Student: What is the target, and where does the binder sit on it?

Tutor: It is a negative regulator of transcription from Vibrio, possibly just one domain. The binder, a nanobody, is modelled against a patch of helices and neighbouring loops. All the structures and outcomes here are computed predictions, not measurements.

Student: The target sequence is: MTQEITNVDANVRRDWTKREIMNALEDVGTSVRAISIANGKAPGTYYMVWNNTYRKAQEAIANALELSPEEIWPSRYQPKKGRCDVPNS

The starting nanobody, numbered sequentially along its chain, is: QVQLVESGGGLVQTGGSLRLSCAASGRTVRIHYMGWFRQAPGKEREFVSSILSVNDQTFYANSVKGRFTISRDNAKNTVYLQMNSLKAEDTAVYYCAASDRLSRRVDSESLYDYWGQGTQVTVSS

The two are predicted to dock like this:
């Protein structure tokens, strides 16, 4: 019953680009600068997200877009290699 | 305001294939999701598949995974549903749907504000 709907991707998804993220934030009336300030940081602190894994910034940005951070930066949330890369036969 | 025009429905035998198309027009630059729902007689309308325009991430109901493929033509604001290995239980009216909002719940009907008129798909043995 709870398995009728699933998020399935046939291939590896790419991360959103900086411009895509900034455009989406603008559409909902915010910015990385505003989000940084709202989380008690200096205005430029969350800009580190562009070049580094920064979990708090990623979470705050994703929440503003009503997404999970894994949907925006799949490469930063890749699980350790396991059985999915090797057929389980 | 977005208008959706569907095509490609019809009658096909079990095991066969059909390709549905949905062309969007109007204010399409803000469309984030385009996809398909279906409704069989006497049943609730159910999610089939959707695609996110930002990075072409695809979503499928478990009942169609591996048999159906959604794709998008970036130049034409058109999505396609390639339906292979069709079964009698795939018989339904298929509706194209679109949304200009992001959501964790891509399979929710309430996410989609724009709908086509539907196209009949009939799978017979």
């Amino acid at each position: 019953m709870t398995q009728e709907i699933t998020n399935v991707d046939a291939n590896v998804r790419r991360d959103w680009t900086k411009r895509e993220i900034m455009n989406a934030l603008e559409d909902v009336g915010t910015s990385v600068r505003a989000i940084s300030i709202a989380n008690g940081k200096a205005p430029g602190t969350y800009y580190m997200v562009w070049n580094n894994t920064y979990r708090k910034a990623q979470e705050a940005i994703a929440n503003a877009l009503e997404l999970s951070p894994e949907e925006i930066w799949p490469s930063r949330y890749q699980p350790k290699k396991g059985r999915c890369d090797v057929p389980n036969s | 305001q977005v208008q959706l025009v569907e095509s490609g429905g019809g009658l096909v035998q079990t095991g066969g294939s059909l390709r549905l198309s949905c062309a969007a027009s109007g204010r399409t630059v803000r469309i984030h999701y385009m996809g398909w729902f279906r409704q069989a007689p006497g049943k609730e309308r159910e999610f089939v598949s959707s695609i996110l325009s930002v990075n072409d991430q695809t979503f499928y109901a478990n009942s169609v995974k591996g048999r159906f493929t959604i794709s998008r033509d970036n130049a034409k604001n058109t999505v396609y549903l390639q339906m292979n290995s069709l079964k009698a239980e795939d018989t339904a009216v298929y509706y194209c749907a679109a949304s200009d909002r992001l959501s964790r719940r891509v399979d929710s009907e309430s996410l989609y504000d724009y709908w086509g008129q539907g196209t009949q798909v009939t799978v017979s043995s």

How do they meet?

Tutor: In CDR1, the binder's R30 forms a salt bridge with target D27. In CDR2, V54 and N55 hydrogen-bond with target R14, and V54 rests on W16 and E20. CDR3 reaches target W16 and L65 to L67, while the framework touches the target's N-terminal stretch.

Student: As a first step, does Q57E with L111E strengthen binding?

Tutor: No, binding is predicted to weaken. The binder's Q57, in CDR2, lies against target R13, while L111 in CDR3 has no steady contact. Glutamate might suit an arginine, but the variant cannot be placed reliably, and neither substitution can be singled out.

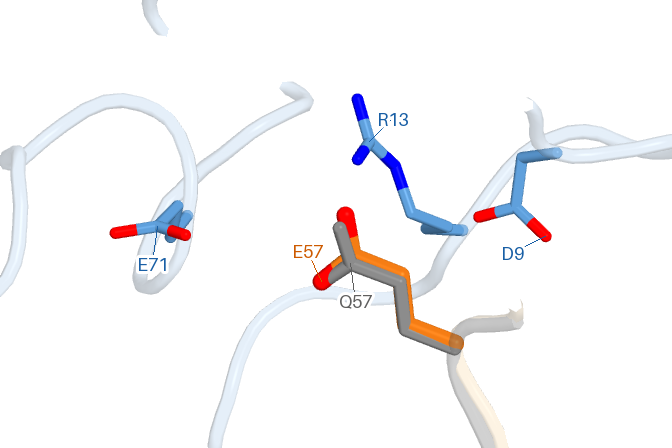
Q57E is overlaid on the earlier pose near target D9, R13 and E71, with the old side chain gray, the new one orange and target residues blue. Each close-up shows one of several predicted models, with close polar atoms joined by dashes; the text follows the consensus of the predictions, so the two can differ.

Student: Is the substitution D107Y favourable?

Tutor: No, it is predicted to be unfavourable. D107 in CDR3 packs against target I5. A ring could suit that nonpolar neighbour, but the resulting pose is too uncertain to explain the loss.

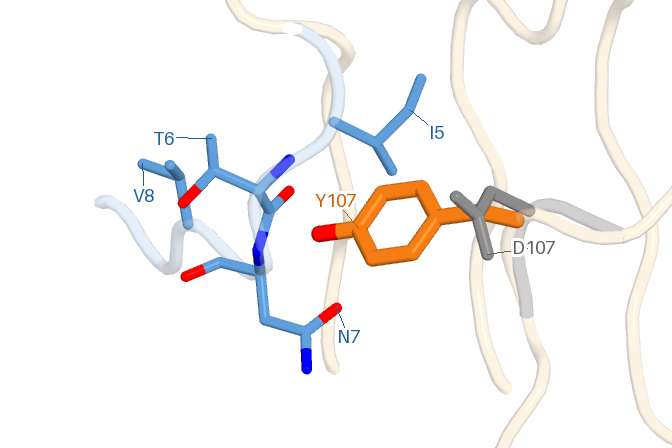
D107Y is overlaid on the earlier pose beside target I5, T6, N7 and V8.

Student: What do T58E and L102I do to binding?

Tutor: They weaken it in the prediction. T58 in CDR2 only grazes target V8, D9 and A10, whereas L102 in CDR3 nestles against W16, L65 and L67. Isoleucine may fit that hydrophobic patch less well, or D9 may repel the glutamate, but no dependable pose emerges.

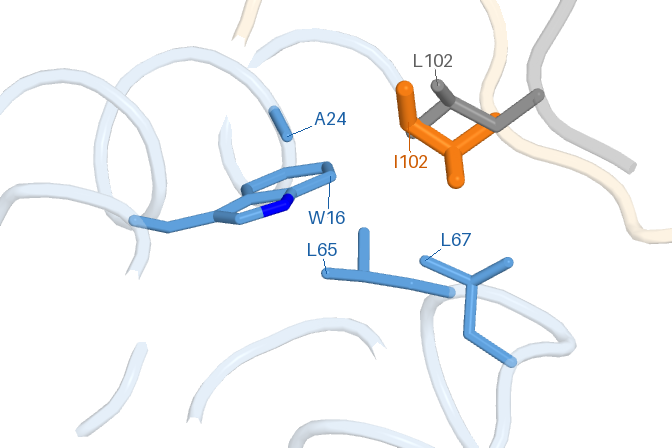
L102I is shown with target W16, A24, L65 and L67.

Student: I'm thinking about H32Y with D107Y. Worth it?

Tutor: Probably, yes. A large gain is predicted, and this becomes the running best. H32 in CDR1 has no steady contact, but tyrosine packs on target A24 and hydrogen-bonds to D27. Y107 touches I5, as the aspartate does. Since D107Y alone fares worse, I infer that H32Y drives the gain, though the two may cooperate.

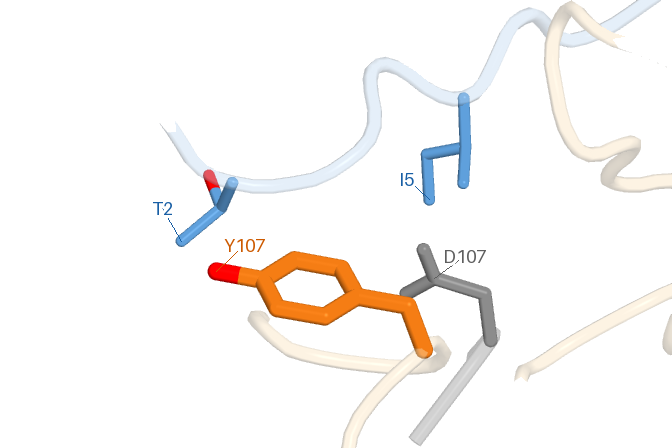
D107Y is shown with target T2 and I5.

Student: Does adding R105L strengthen binding?

Tutor: No, predicted binding stays about the same. Neither side chain at this CDR3 position holds a contact with the target, so R105 stays.

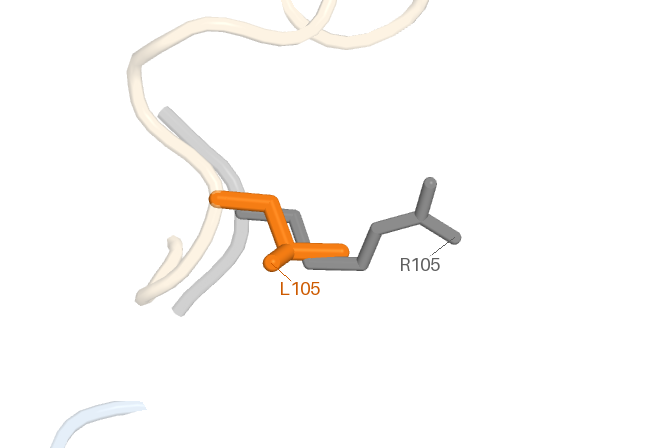
R105L is shown with no target residue close enough to draw.

Student: Is Y32H with L102A a favourable change?

Tutor: No, the prediction is strongly unfavourable, with no trustworthy pose. The binder gives up the tyrosine that reaches target A24 and D27, and shrinks the leucine covering W16, L65 and L67. Either loss could matter.

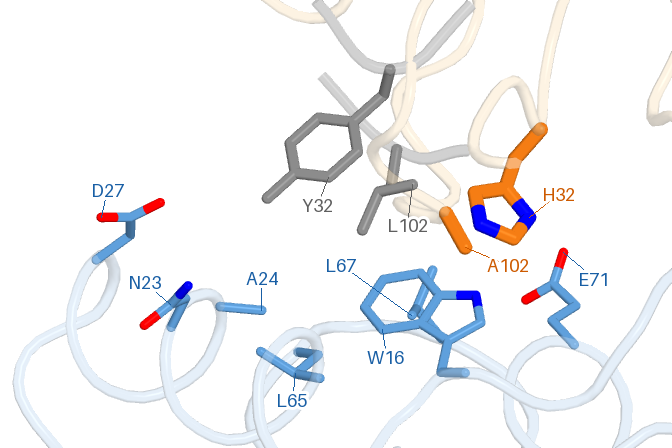
L102A and Y32H are shown with target residues including W16, A24, D27, L65 and L67.

Student: What do Q57Y and T58L do?

Tutor: Nothing notable; predicted binding holds steady. In the running best, Q57 only brushes target R13 and E71, and T58 brushes D9. Y57 packs on A10 and E71, while L58 remains peripheral. The binder's N55 gains contacts with W16 and the E71 backbone, but its Y32 leaves A24 and its R104 leaves L67. These shifts may cancel, and neither substitution is kept.

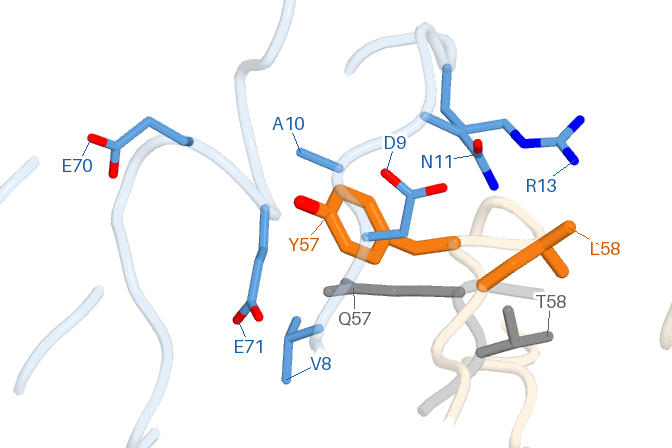
Q57Y and T58L are shown with target residues including D9, A10, N11, R13 and E71.

Student: Would D56N with Q57E be worth it?

Tutor: Probably not; binding is predicted to fall sharply. CDR2 position 56 has no steady contact either way. E57 forms a salt bridge with target R13, and the binder's R104 picks up S68, but N55 loses its hydrogen bond to the target's R14 backbone. The new charge pair may come at the expense of the loop's fit.

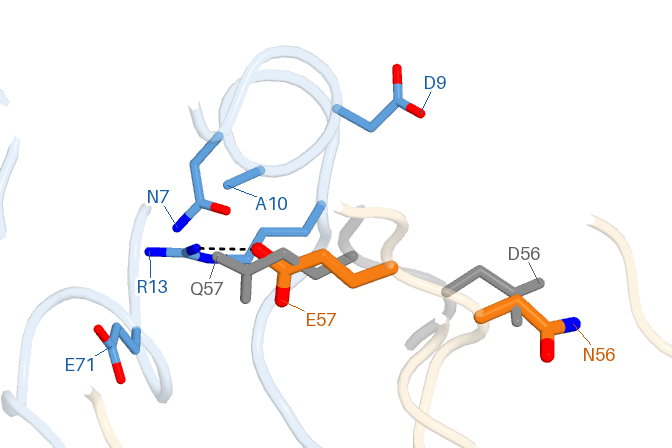
Q57E and D56N are shown with target N7, D9, A10, R13 and E71.

Student: Do L52H and L102F strengthen binding?

Tutor: No, modelled binding gets much weaker. H52 in CDR2 rests on target W16, as the leucine does. F102 keeps W16, L65 and L67 and adds A24 and V28, so lost contacts do not explain the drop. Perhaps the ring crowds the patch, or histidine is too polar beside W16.

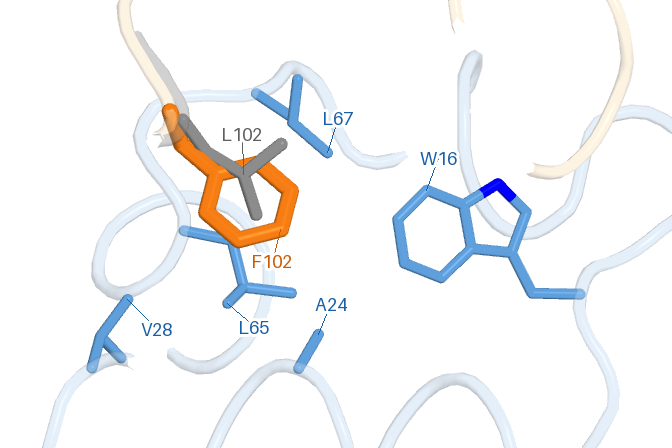
L102F is shown with target W16, A24, V28, L65 and L67.

Student: Could you say whether Y32E with R104K is favourable?

Tutor: It is predicted to be very unfavourable, and the placement is unreliable. Glutamate would replace the binder's hydrogen-bond donor to target D27 with a like charge. R104 in CDR3 packs on target E66 and L67 and hydrogen-bonds to their backbones. Lysine keeps its charge, but whether it keeps those contacts is unknown.

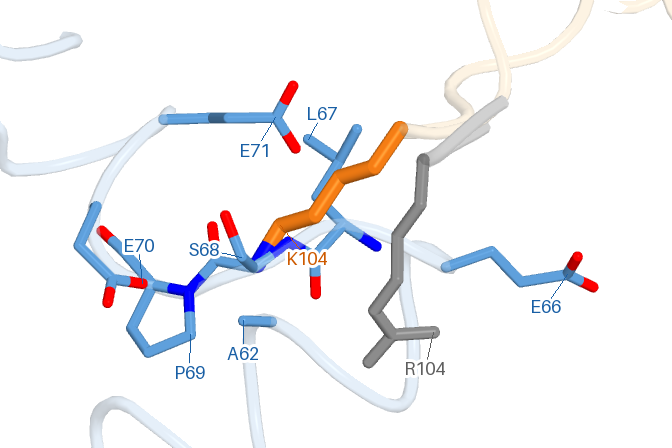
R104K is overlaid on the earlier pose near target residues including E66, L67 and S68.

Student: What does Y33S do to binding?

Tutor: It greatly weakens predicted binding and leaves the pose unresolved. Y33 in CDR1 only skims target L67, which hardly explains the loss. Its ring may support the binder's own loops.

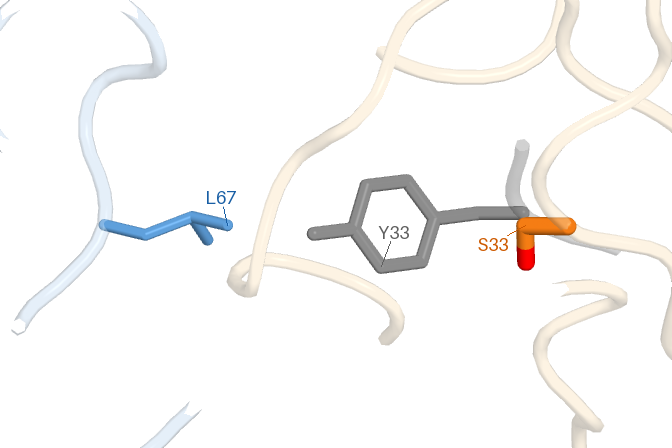
Y33S is shown with target L67.

Student: Is Y32L with Q57N worth trying?

Tutor: Probably not; a steep fall is predicted, without a credible pose. Leucine cannot reproduce Y32's hydrogen bond to target D27, and asparagine shortens a binder side chain that only just reaches R13 and E71. I suspect the leucine, but the effects are not separated.

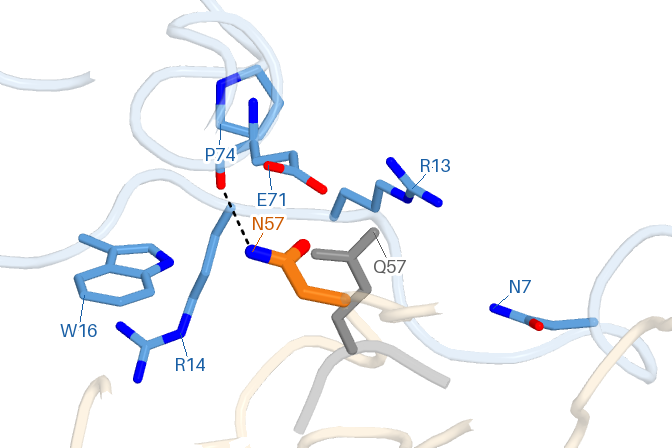
Q57N is shown with target residues including R13, R14, W16 and E71.

Student: Does Y32I strengthen binding?

Tutor: No, predicted binding gets far weaker, and the binder finds no settled position. As a lone substitution, it suggests that hydrophobic bulk cannot replace tyrosine's packing on target A24 and bond to D27.

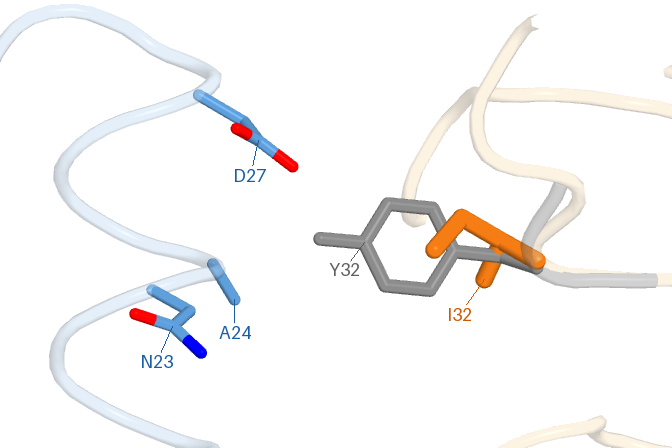
Y32I is overlaid on the earlier pose beside target N23, A24 and D27.

Student: Is Y32L with S103K favourable?

Tutor: No, it is markedly unfavourable in the prediction, and the pose is doubtful. S103 in CDR3 lightly touches target L65, E66 and L67. Lysine could in principle pair with E66, but the leucine again removes the binder's donor to D27, so lysine's own effect is unclear.

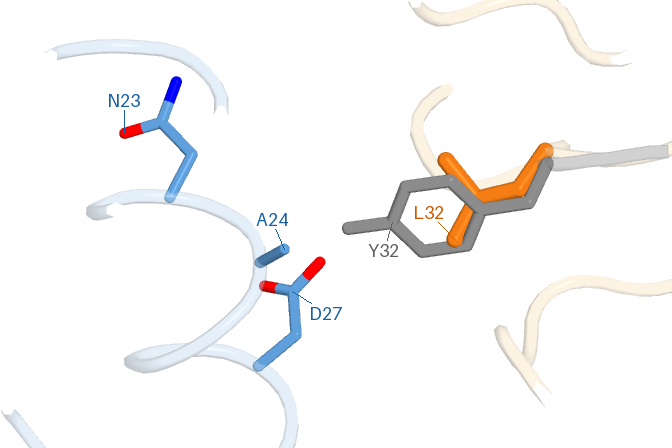
Y32L is overlaid on the earlier pose beside target N23, A24 and D27.

Student: What does S103T do?

Tutor: It weakens predicted binding considerably. Threonine grazes only target E66, and the binder's R104 loses its hydrogen bond to the L67 backbone. That bond also disappears with Q57Y and T58L at no net cost, so it is an incomplete explanation. The extra methyl may disturb the loop.

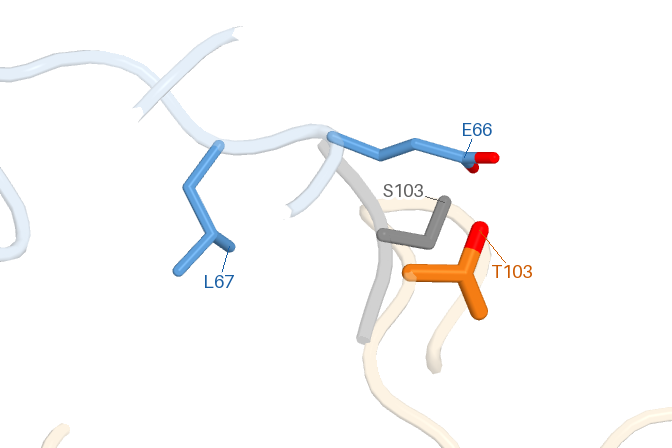
S103T is shown with target E66 and L67.

Student: I'm considering D113N. Worth it?

Tutor: Probably, yes. A gain is predicted, making this the running best. Neither residue at this CDR3 position steadily touches the target, so contacts do not explain it. Removing a negative charge might help near an acidic site, or alter how the loop sits.

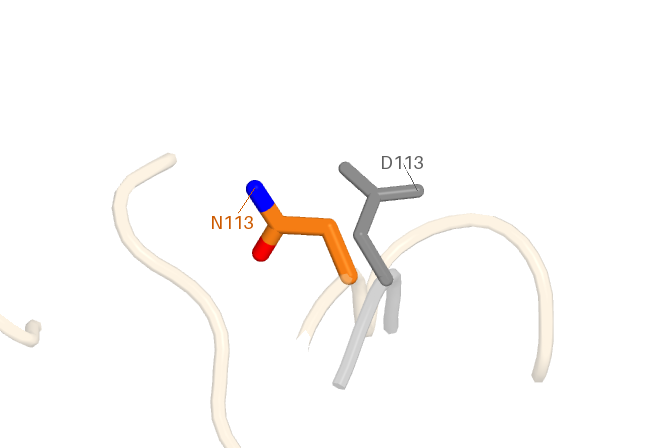
D113N is shown with no target residue close enough to draw.

Student: Does Y32F strengthen binding?

Tutor: No, predicted binding gets much weaker. Phenylalanine packs on target D27 and V28 instead of A24, and cannot make the hydrogen bond to D27. The binder's R30 also stops packing on N23, and V54 and N55 lose their hydrogen bonds to target R14. Only a hydroxyl is removed, so it probably helps position the wider interface.

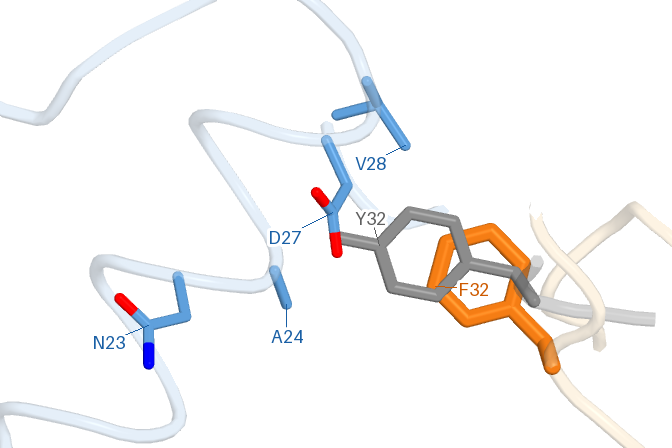
Y32F is shown with target N23, A24, D27 and V28.

Student: Which design comes out best overall?

Tutor: The one carrying H32Y, D107Y and D113N. It is predicted to bind far better than the start, with moderate confidence in the interface. Its sequence is: QVQLVESGGGLVQTGGSLRLSCAASGRTVRIYYMGWFRQAPGKEREFVSSILSVNDQTFYANSVKGRFTISRDNAKNTVYLQMNSLKAEDTAVYYCAASDRLSRRVYSESLYNYWGQGTQVTVSS

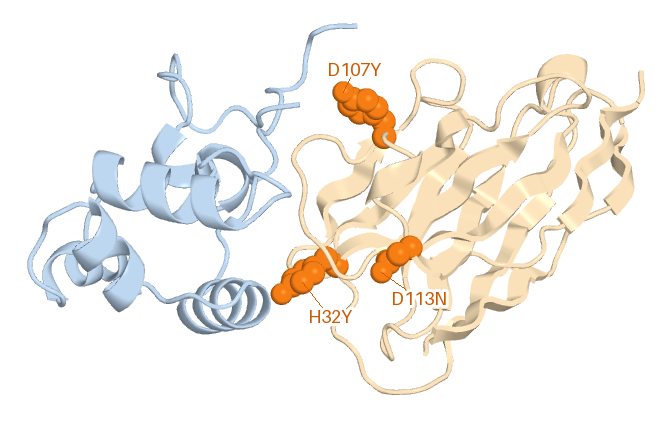
The whole final complex shows the target in pale blue, the binder in pale orange and the side chains that differ from the start as orange spheres.

Student: So what does this target want from a binder?

Tutor: The predictions favour tyrosine at binder position 32, with its ring on target A24 and its hydroxyl on D27, alongside the salt bridge from R30. They favour covering target W16, L65 and L67 with medium-sized aliphatic side chains, here L52, V54 and L102, although the alternatives at 52 and 102 appear only in paired substitutions. The binder's V54 and N55 hydrogen-bond with target R14, and its R104 pairs backbone to backbone with E66.

Away from the closest contacts, they favour keeping the binder's Y33 and small S103, and having neutral asparagine at 113. Y107 is carried along without evidence that it helps alone. Avoid replacing Y32, even with phenylalanine, and be wary of extra contacts as a goal: the designs with a salt bridge from E57 or broader packing from F102 are both predicted to bind much more weakly.